# Substitutions in a nanobody against a Rhodothermus PAS domain protein

The target was a PAS domain S-box-containing protein from Rhodothermus.

Target sequence: MRPLSALCSEPVSLVVDREGVIRSVSPGHMGWLRAGRHRLLGHPWWELIHPNDRQQVVQRVRSMQRGQEKPEGWRVRVRSGSGTWRWIQMTAKRQPGGFIRLSLNQMNVAG

Starting nanobody: QVQLQESGGGLVQAGGSLRLSCAASGNNVSDYGMGWYRQAPGKEREFVAAIYWLDFIKYADSVKGRFTISRDNAKNTVYLQMNSLKPEDTAVYYCASHLPDYWGQGTQVTVSS

The two are predicted to dock like this:
């Protein structure tokens, strides 16, 4: 059983290839995402991102792929499987073969 | 709520062409992934083609070079141009959005030999 401190949600981890296509999804994709692994695999990762946030966040990930930006968290809106938008802290980490691991953590809302 | 309506299916001889249309309401087809899937009797539904933000396009290997997905943002409509049709392409074709998943009712495509 997961600790009660994880009531905020488990992070979702995606591995994406050089084209941005999701190749794996962590087992912790429950709750706020409300989408099964099959709905994510094979699709570009930016489809999860609010259209108004996409250009900025895609540029940041591409800059990190080129080694031009330090990995750090970004606040972006991510679409759940139910169609609602949620503010998410996203981080990215380079992987072998030009792949990227994206970590999506649902933020606790202060108010 | 997103609603999707397919049209353009029918009976066509092998080697022929059809154009399927998917009229969408409740979303902008330019902002969200839209795709075509198909299901033949007794088989699992399979991916055919998708178009995403900034015209990122994917095709199933079985249709590459024969099918073309496109969209008309002013009409909020996605198209599947199907050329060089084969009997193996016979199926119900479904339009679908991506996240959240909405599906049309499907349109029958029958390719006779």

Every structure and every effect on binding described here was predicted by computer, and none was measured.

## CDR1 and its neighbouring loops

Round 1 changed the binder's Tyr32 to Leu in CDR1 and Pro100 to Ala in CDR3 (numbering is sequential along each chain), and the variant ranked lower than the start. Tyr32 had rested against the target's Pro51, Arg79 and Trp85 and hydrogen-bonded to Arg79, which Pro100 also touched. The smaller replacements only grazed the target, Leu32 at Glu47 and Ala100 at Arg79, so thinner packing may have been the cause. The starting sequence remained the working design.

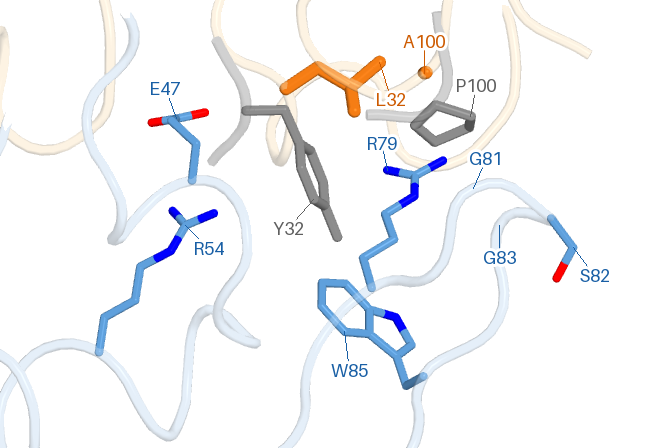
Tyr32 to Leu and Pro100 to Ala, with old side chains gray, new ones orange and target residues, including Glu47, Arg79 and Trp85, blue. Dashes in these pictures mark polar contacts in a single prediction; some don't hold up in repeat predictions, and the text doesn't count them.

In round 2, Asp31 to Arg in CDR1 and Phe56 to His in CDR2 greatly reduced predicted binding. Asp31 had touched the target's Pro51 and made a backbone hydrogen bond to Arg54, while Phe56 had covered the target's Glu19, Val21, Pro44 and Trp46. The variant could not be placed reliably. Arginine may have been repelled by Arg54, and histidine may have been too polar for that largely hydrophobic patch.

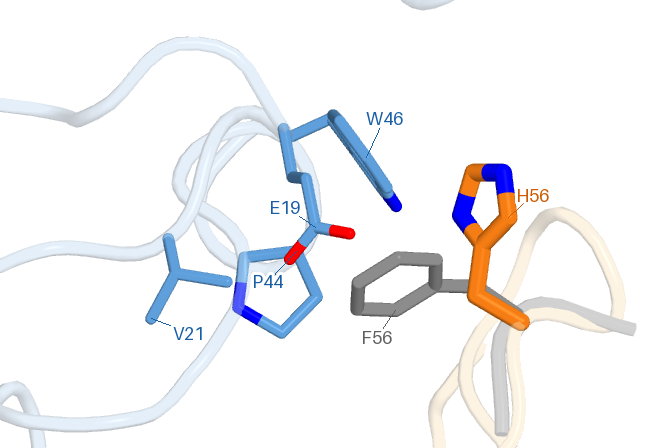
Phe56 to His, overlaid on the earlier pose beside target Glu19, Val21, Pro44 and Trp46.

Round 3 paired Gly33 to Asp in CDR1 with Phe56 to Leu and was predicted to be very harmful. No dependable binding mode emerged. The backbone of Gly33 had hydrogen-bonded to the target's Glu47, so aspartate probably brought bulk and negative charge up against another acid. Leucine kept position 56 hydrophobic but lacked the broad ring, and either change could have been responsible.

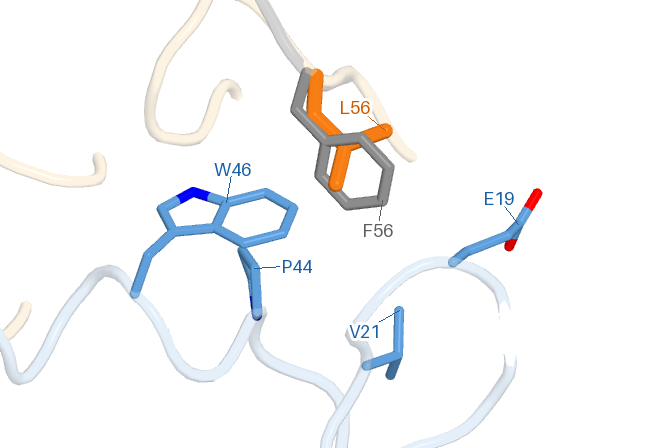
Phe56 to Leu, overlaid on the earlier pose beside target Glu19, Val21, Pro44 and Trp46.

## CDR3, CDR1 and the target's arginines

Round 4 tried Pro100 to Asp alone, and predicted binding was essentially unchanged. Packing against the target's Arg79 gave way to a salt bridge with it, and the binder's Leu99 gained a backbone hydrogen bond to target Arg39. However, the binder's Tyr32 lost its hydrogen bond to Arg79, so the gains and losses may have cancelled. The substitution was not kept.

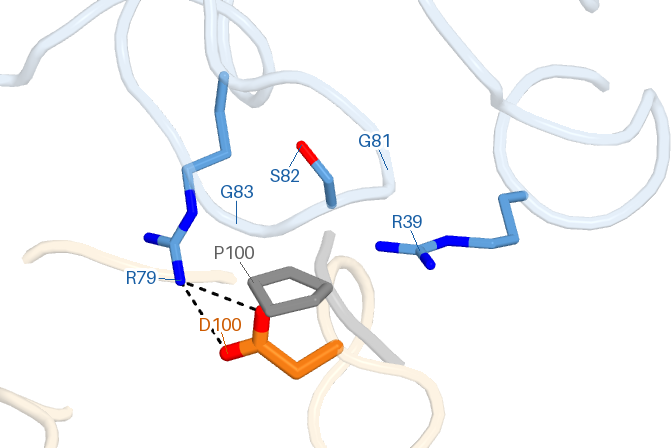
Pro100 to Asp, with target Arg39, Arg79 and Gly81 through Gly83.

Pro100 to Ser, in round 5, was predicted to be harmless but brought no advantage. Serine gave up the packing on target Arg79 and made a backbone hydrogen bond to target Arg39. Elsewhere in the binder, Tyr32 again lost its bond to Arg79, and Asp101 stopped packing against Arg39. Position 100 thus seemed to tolerate small polar residues, though the working design kept proline.

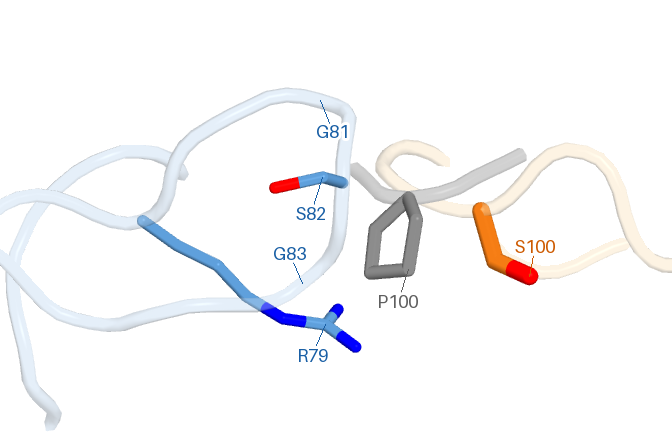
Pro100 to Ser, with target Arg79 and Gly81 through Gly83.

Round 6 combined Tyr32 to Trp with His98 to Tyr in CDR3, and it outperformed the working design in silico. Like the histidine, Tyr98 hydrogen-bonded to the backbone of target Arg39 and lay against His43, but its larger ring also packed against Arg39 and Glu47. Trp32 still leaned on target Arg79, yet lost the hydrogen bond to it and the contacts with Pro51 and Trp85. The binder's Asp101 also lost its packing on Arg39. The contacts made Tyr98 the more plausible source of the gain, although neither substitution was tested alone. Both were carried forward.

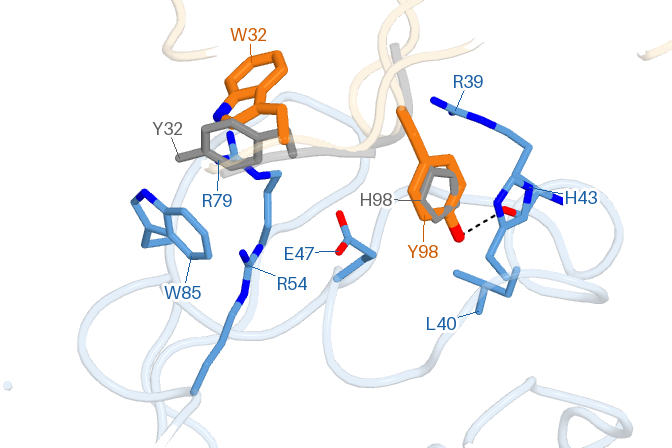
His98 to Tyr and Tyr32 to Trp, with target residues including Arg39, His43, Glu47, Arg79 and Trp85.

In round 7, Val29 to Ile in CDR1 improved predicted binding and joined the working design. Neither residue made lasting contact with the target, and the only other change was that the binder's Trp32 stopped packing on target Arg79. The contacts did not explain the gain.

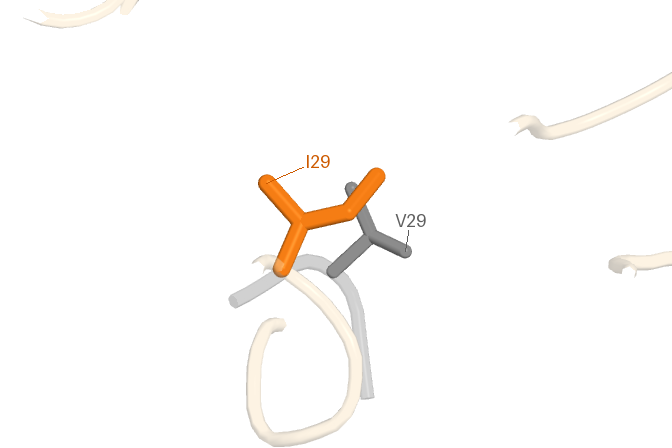
Val29 to Ile, with no target residue near enough to be drawn.

## Around the target's Arg39, His43 and Glu47

Round 8 made two CDR2 substitutions, Tyr52 to Ser and Lys58 to Met, and ranked far lower. Tyr52 had hydrogen-bonded to the target's His43 and packed against His43, Pro44 and Glu47, whereas Lys58 had only brushed target Val21 and Gly42 in the working design. The variant had no trustworthy pose. Since serine could not span the surface that the ring had covered, position 52 was the stronger suspect.

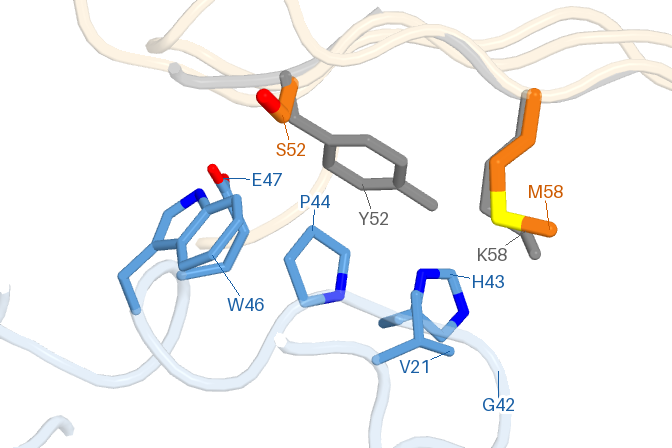
Tyr52 to Ser and Lys58 to Met, overlaid on the earlier pose near target Val21, Gly42, His43, Pro44 and Glu47.

Tyr52 to Met and Tyr98 to Val, in round 9, were predicted to weaken binding severely. Both tyrosines had touched the target's His43 and Glu47, and each had supplied a hydrogen bond. Without them, the nanobody's placement became uncertain. Methionine and valine offer neither a flat ring nor a hydroxyl, which suggested that hydrophobicity alone was insufficient at one or both positions.

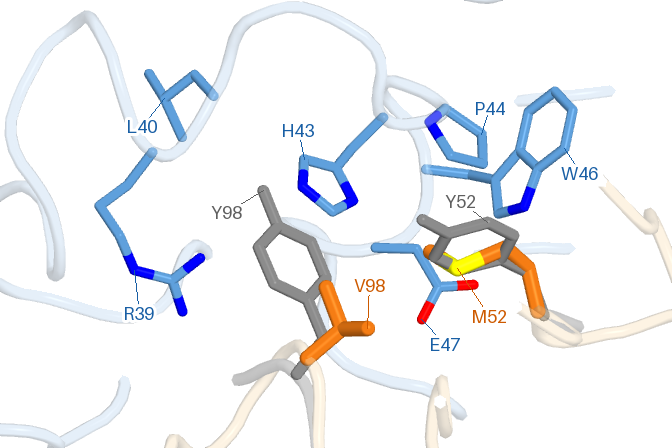
Tyr52 to Met and Tyr98 to Val, overlaid on the earlier pose near target Arg39, His43, Pro44 and Glu47.

Round 10 changed Pro100 to Arg and Asp101 to Asn, and the variant underperformed badly in silico. The proline's packing on target Arg79 and the aspartate's salt bridge with target Arg39 both disappeared. The nanobody adopted a different pose, in which neither new residue held a steady contact. Adding a positive charge while removing a negative one probably made CDR3 a poor partner for two arginines.

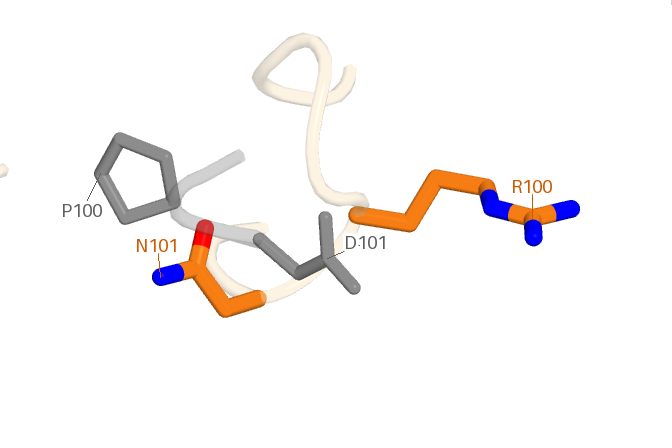
Asp101 to Asn and Pro100 to Arg, with the earlier binder overlaid on the variant and no target residue drawn.

Predicted binding fell sharply in round 11, with Gly33 to Lys and Asp101 to Tyr. The pose changed again, and neither replacement engaged the target consistently. Gone were the backbone hydrogen bond from Gly33 to target Glu47 and the salt bridge from Asp101 to target Arg39. Lysine's charge might have suited Glu47, but there may have been no room for its side chain, and tyrosine could not replace the acid.

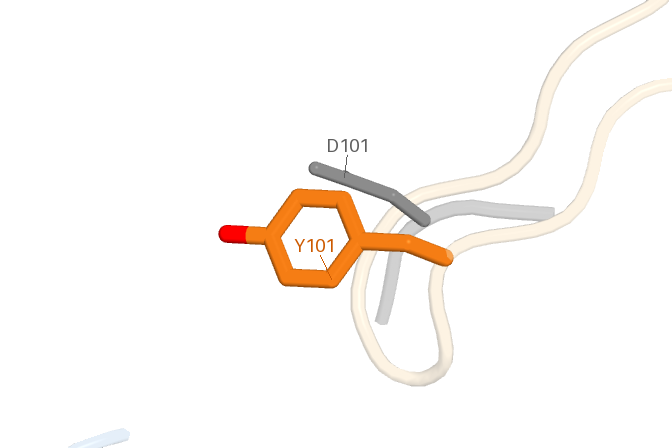
Asp101 to Tyr, with the earlier binder overlaid on the variant and no target residue drawn.

## The binder's loops along the target's helices

Round 12 introduced Trp53 to Gln in CDR2 and Leu99 to Gln in CDR3, and ranked much lower. Trp53 had packed against the target's Trp46, Arg54, Gln55 and Val58, with a backbone hydrogen bond to Glu47. Gln53 kept that bond and added one to Trp46, but packed only on Glu47 and Arg54. Leu99 had rested on target Arg34 and Leu48, whereas Gln99 merely skimmed the surface. The binder's Tyr98 and Pro100 also lost packing, although its Trp32 and Leu54 gained some. A polar amide facing Leu48 may have loosened CDR3, but the two substitutions were not separated.

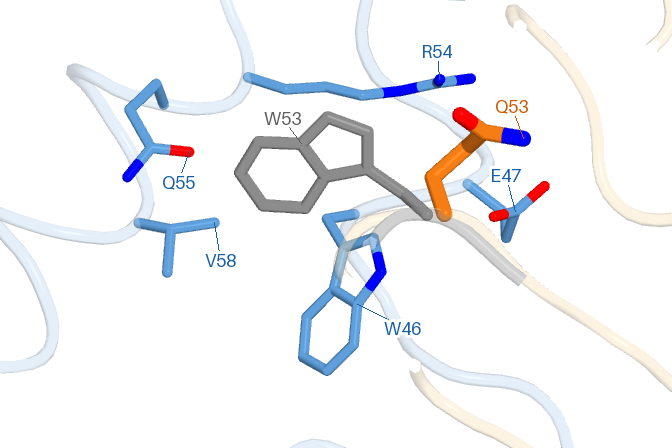
Trp53 to Gln, with target Trp46, Glu47, Arg54, Gln55 and Val58.

Asp31 to Thr and Trp53 to Ala, in round 13, were together predicted to be helpful. Thr31 preserved the aspartate's contacts with target Pro51 and Arg54. Ala53 made backbone hydrogen bonds to target Trp46 and Glu47 and still touched Arg54, while the binder's neighbouring Leu54 took over the packing on target Trp46 and Val58. Removing the bulky ring may have let CDR2 settle closer, though threonine could also have contributed. Both entered the working design.

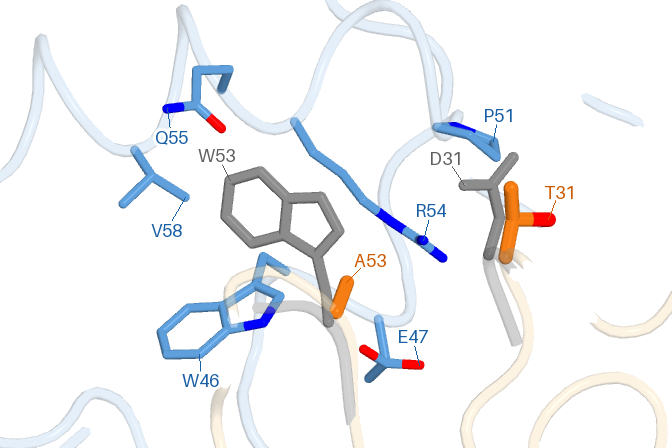
Trp53 to Ala and Asp31 to Thr, with target Trp46, Glu47, Pro51, Arg54, Gln55 and Val58.

In round 14, Leu99 to Val and Asp101 to Glu greatly reduced predicted binding. Val99 packed on target Arg79 instead of Leu48, and the binder's Pro100 lost its own contact with Arg79. Glu101 kept the negative charge but only grazed target Arg39, without the salt bridge. New packing by the binder's Trp32 and Leu54 apparently did not compensate. Both substitutions were conservative, which suggested that side-chain length and shape mattered in this stretch of CDR3.

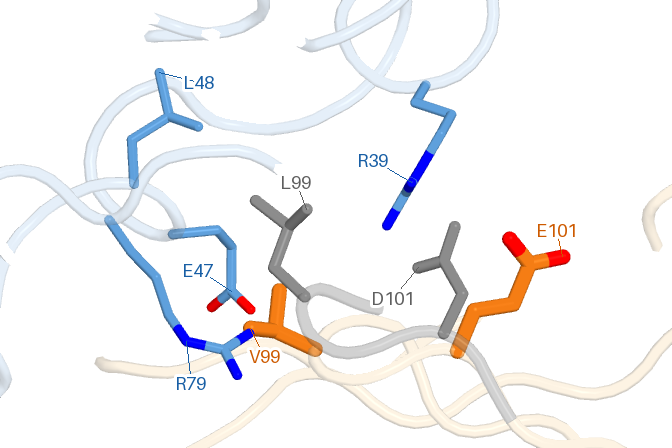
Leu99 to Val and Asp101 to Glu, with target Arg39, Glu47, Leu48 and Arg79.

Round 15 tested Ala53 to Lys with Tyr98 to Glu, a pair predicted to be very harmful. The variant had no reliable placement. Ala53 had touched target Arg54 and Tyr98 had lain against target Glu47, so each substitution risked putting like charges together. Glutamate also lacked the ring that had covered target Arg39 and His43.

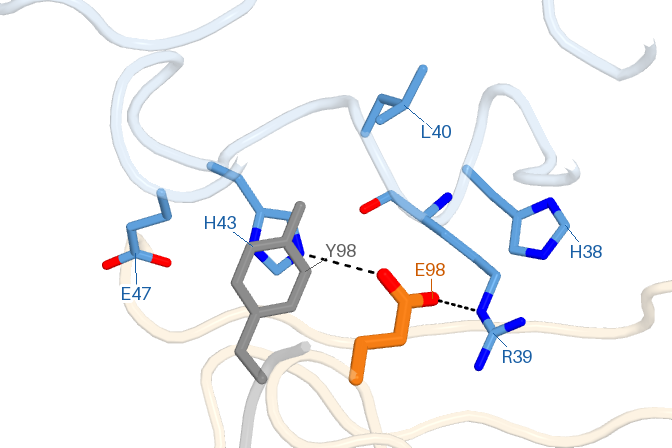
Tyr98 to Glu, with target His38, Arg39, Leu40, His43 and Glu47.

With Tyr52 to Arg and Pro100 to Leu, round 16 ranked far below the working design. No convincing complex was predicted. Arginine might have paired with target Glu47, but probably could not reproduce the tyrosine's fit over His43 and Pro44. Leucine may also have reshaped CDR3 where proline had met target Arg79.

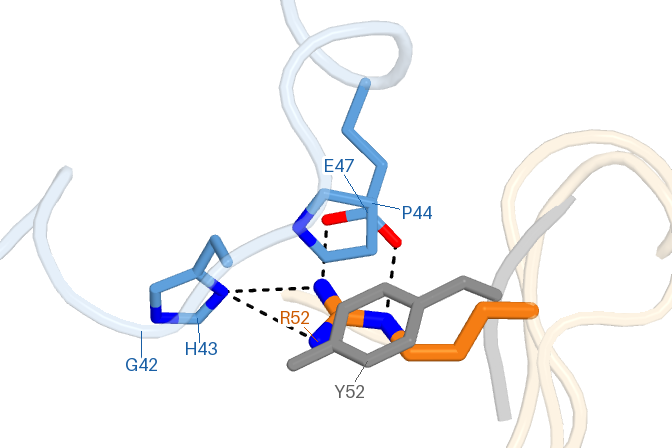
Tyr52 to Arg, with target Gly42, His43, Pro44 and Glu47.

Round 17 restored two starting residues, through Trp32 to Tyr and Ala53 to Trp, and underperformed in silico. Trp32 had only brushed target Glu47, whereas Tyr32 regained the hydrogen bond to target Arg79. Trp53 recovered its broad packing, but the backbone bond to target Trp46 was lost, as were the contacts of the binder's Leu54 with Trp46 and Val58. This fitted the idea that a large ring at position 53 kept Leu54 off the target, though position 32 may have played a part. Neither substitution was kept.

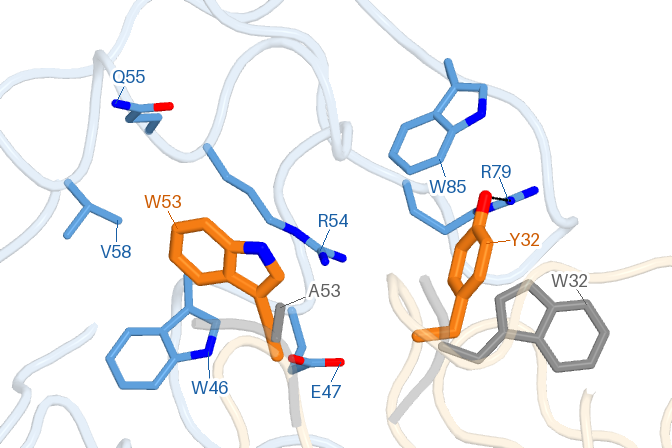
Ala53 to Trp and Trp32 to Tyr, with target residues including Trp46, Glu47, Arg54, Val58 and Arg79.

## The interface as a whole

The best design came from round 13 and ranked far higher than the start, with a confidently predicted interface. It carried Val29 to Ile, Asp31 to Thr, Tyr32 to Trp, Trp53 to Ala and His98 to Tyr.

Final nanobody: QVQLQESGGGLVQAGGSLRLSCAASGNNISTWGMGWYRQAPGKEREFVAAIYALDFIKYADSVKGRFTISRDNAKNTVYLQMNSLKPEDTAVYYCASYLPDYWGQGTQVTVSS

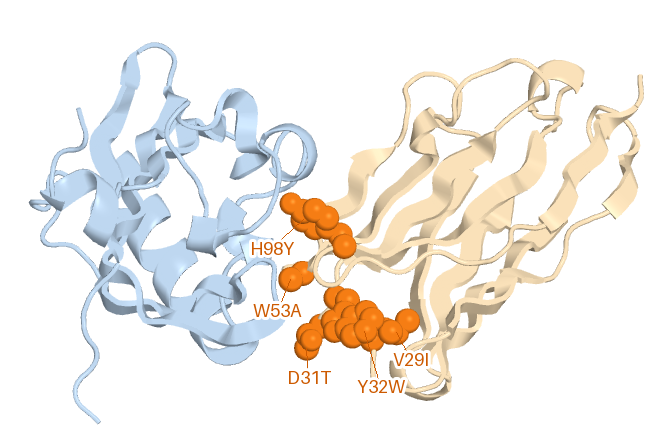
The final complex, with the target pale blue, the binder pale orange and side chains that differ from the start as orange spheres.

The predictions favored tyrosines at binder positions 52 and 98, each combining a hydrogen bond with packing over the target's His43 and Glu47. Around them, they favored Phe56 on the patch formed by target Val21, Pro44 and Trp46, Leu99 against target Leu48, and Asp101 in a salt bridge with target Arg39. Small residues appeared to suit positions 33 and 53, where the binder's backbone bonded to target Glu47, and Ala53 seemed to leave room for Leu54 to pack. Ile29 was favored without steadily touching the target, and position 100 accepted proline, aspartate or serine.

Most substitutions came in pairs, so the individual warnings were less certain. The predictions disfavored variants that replaced the aromatic residues at 52, 56 or 98 with non-aromatic ones, put a charged side chain at 33, shortened Leu99 or made it polar, or replaced Asp101 even with glutamate. They also disfavored those that placed positive charge at 31, 53 or 100, facing the target's arginines.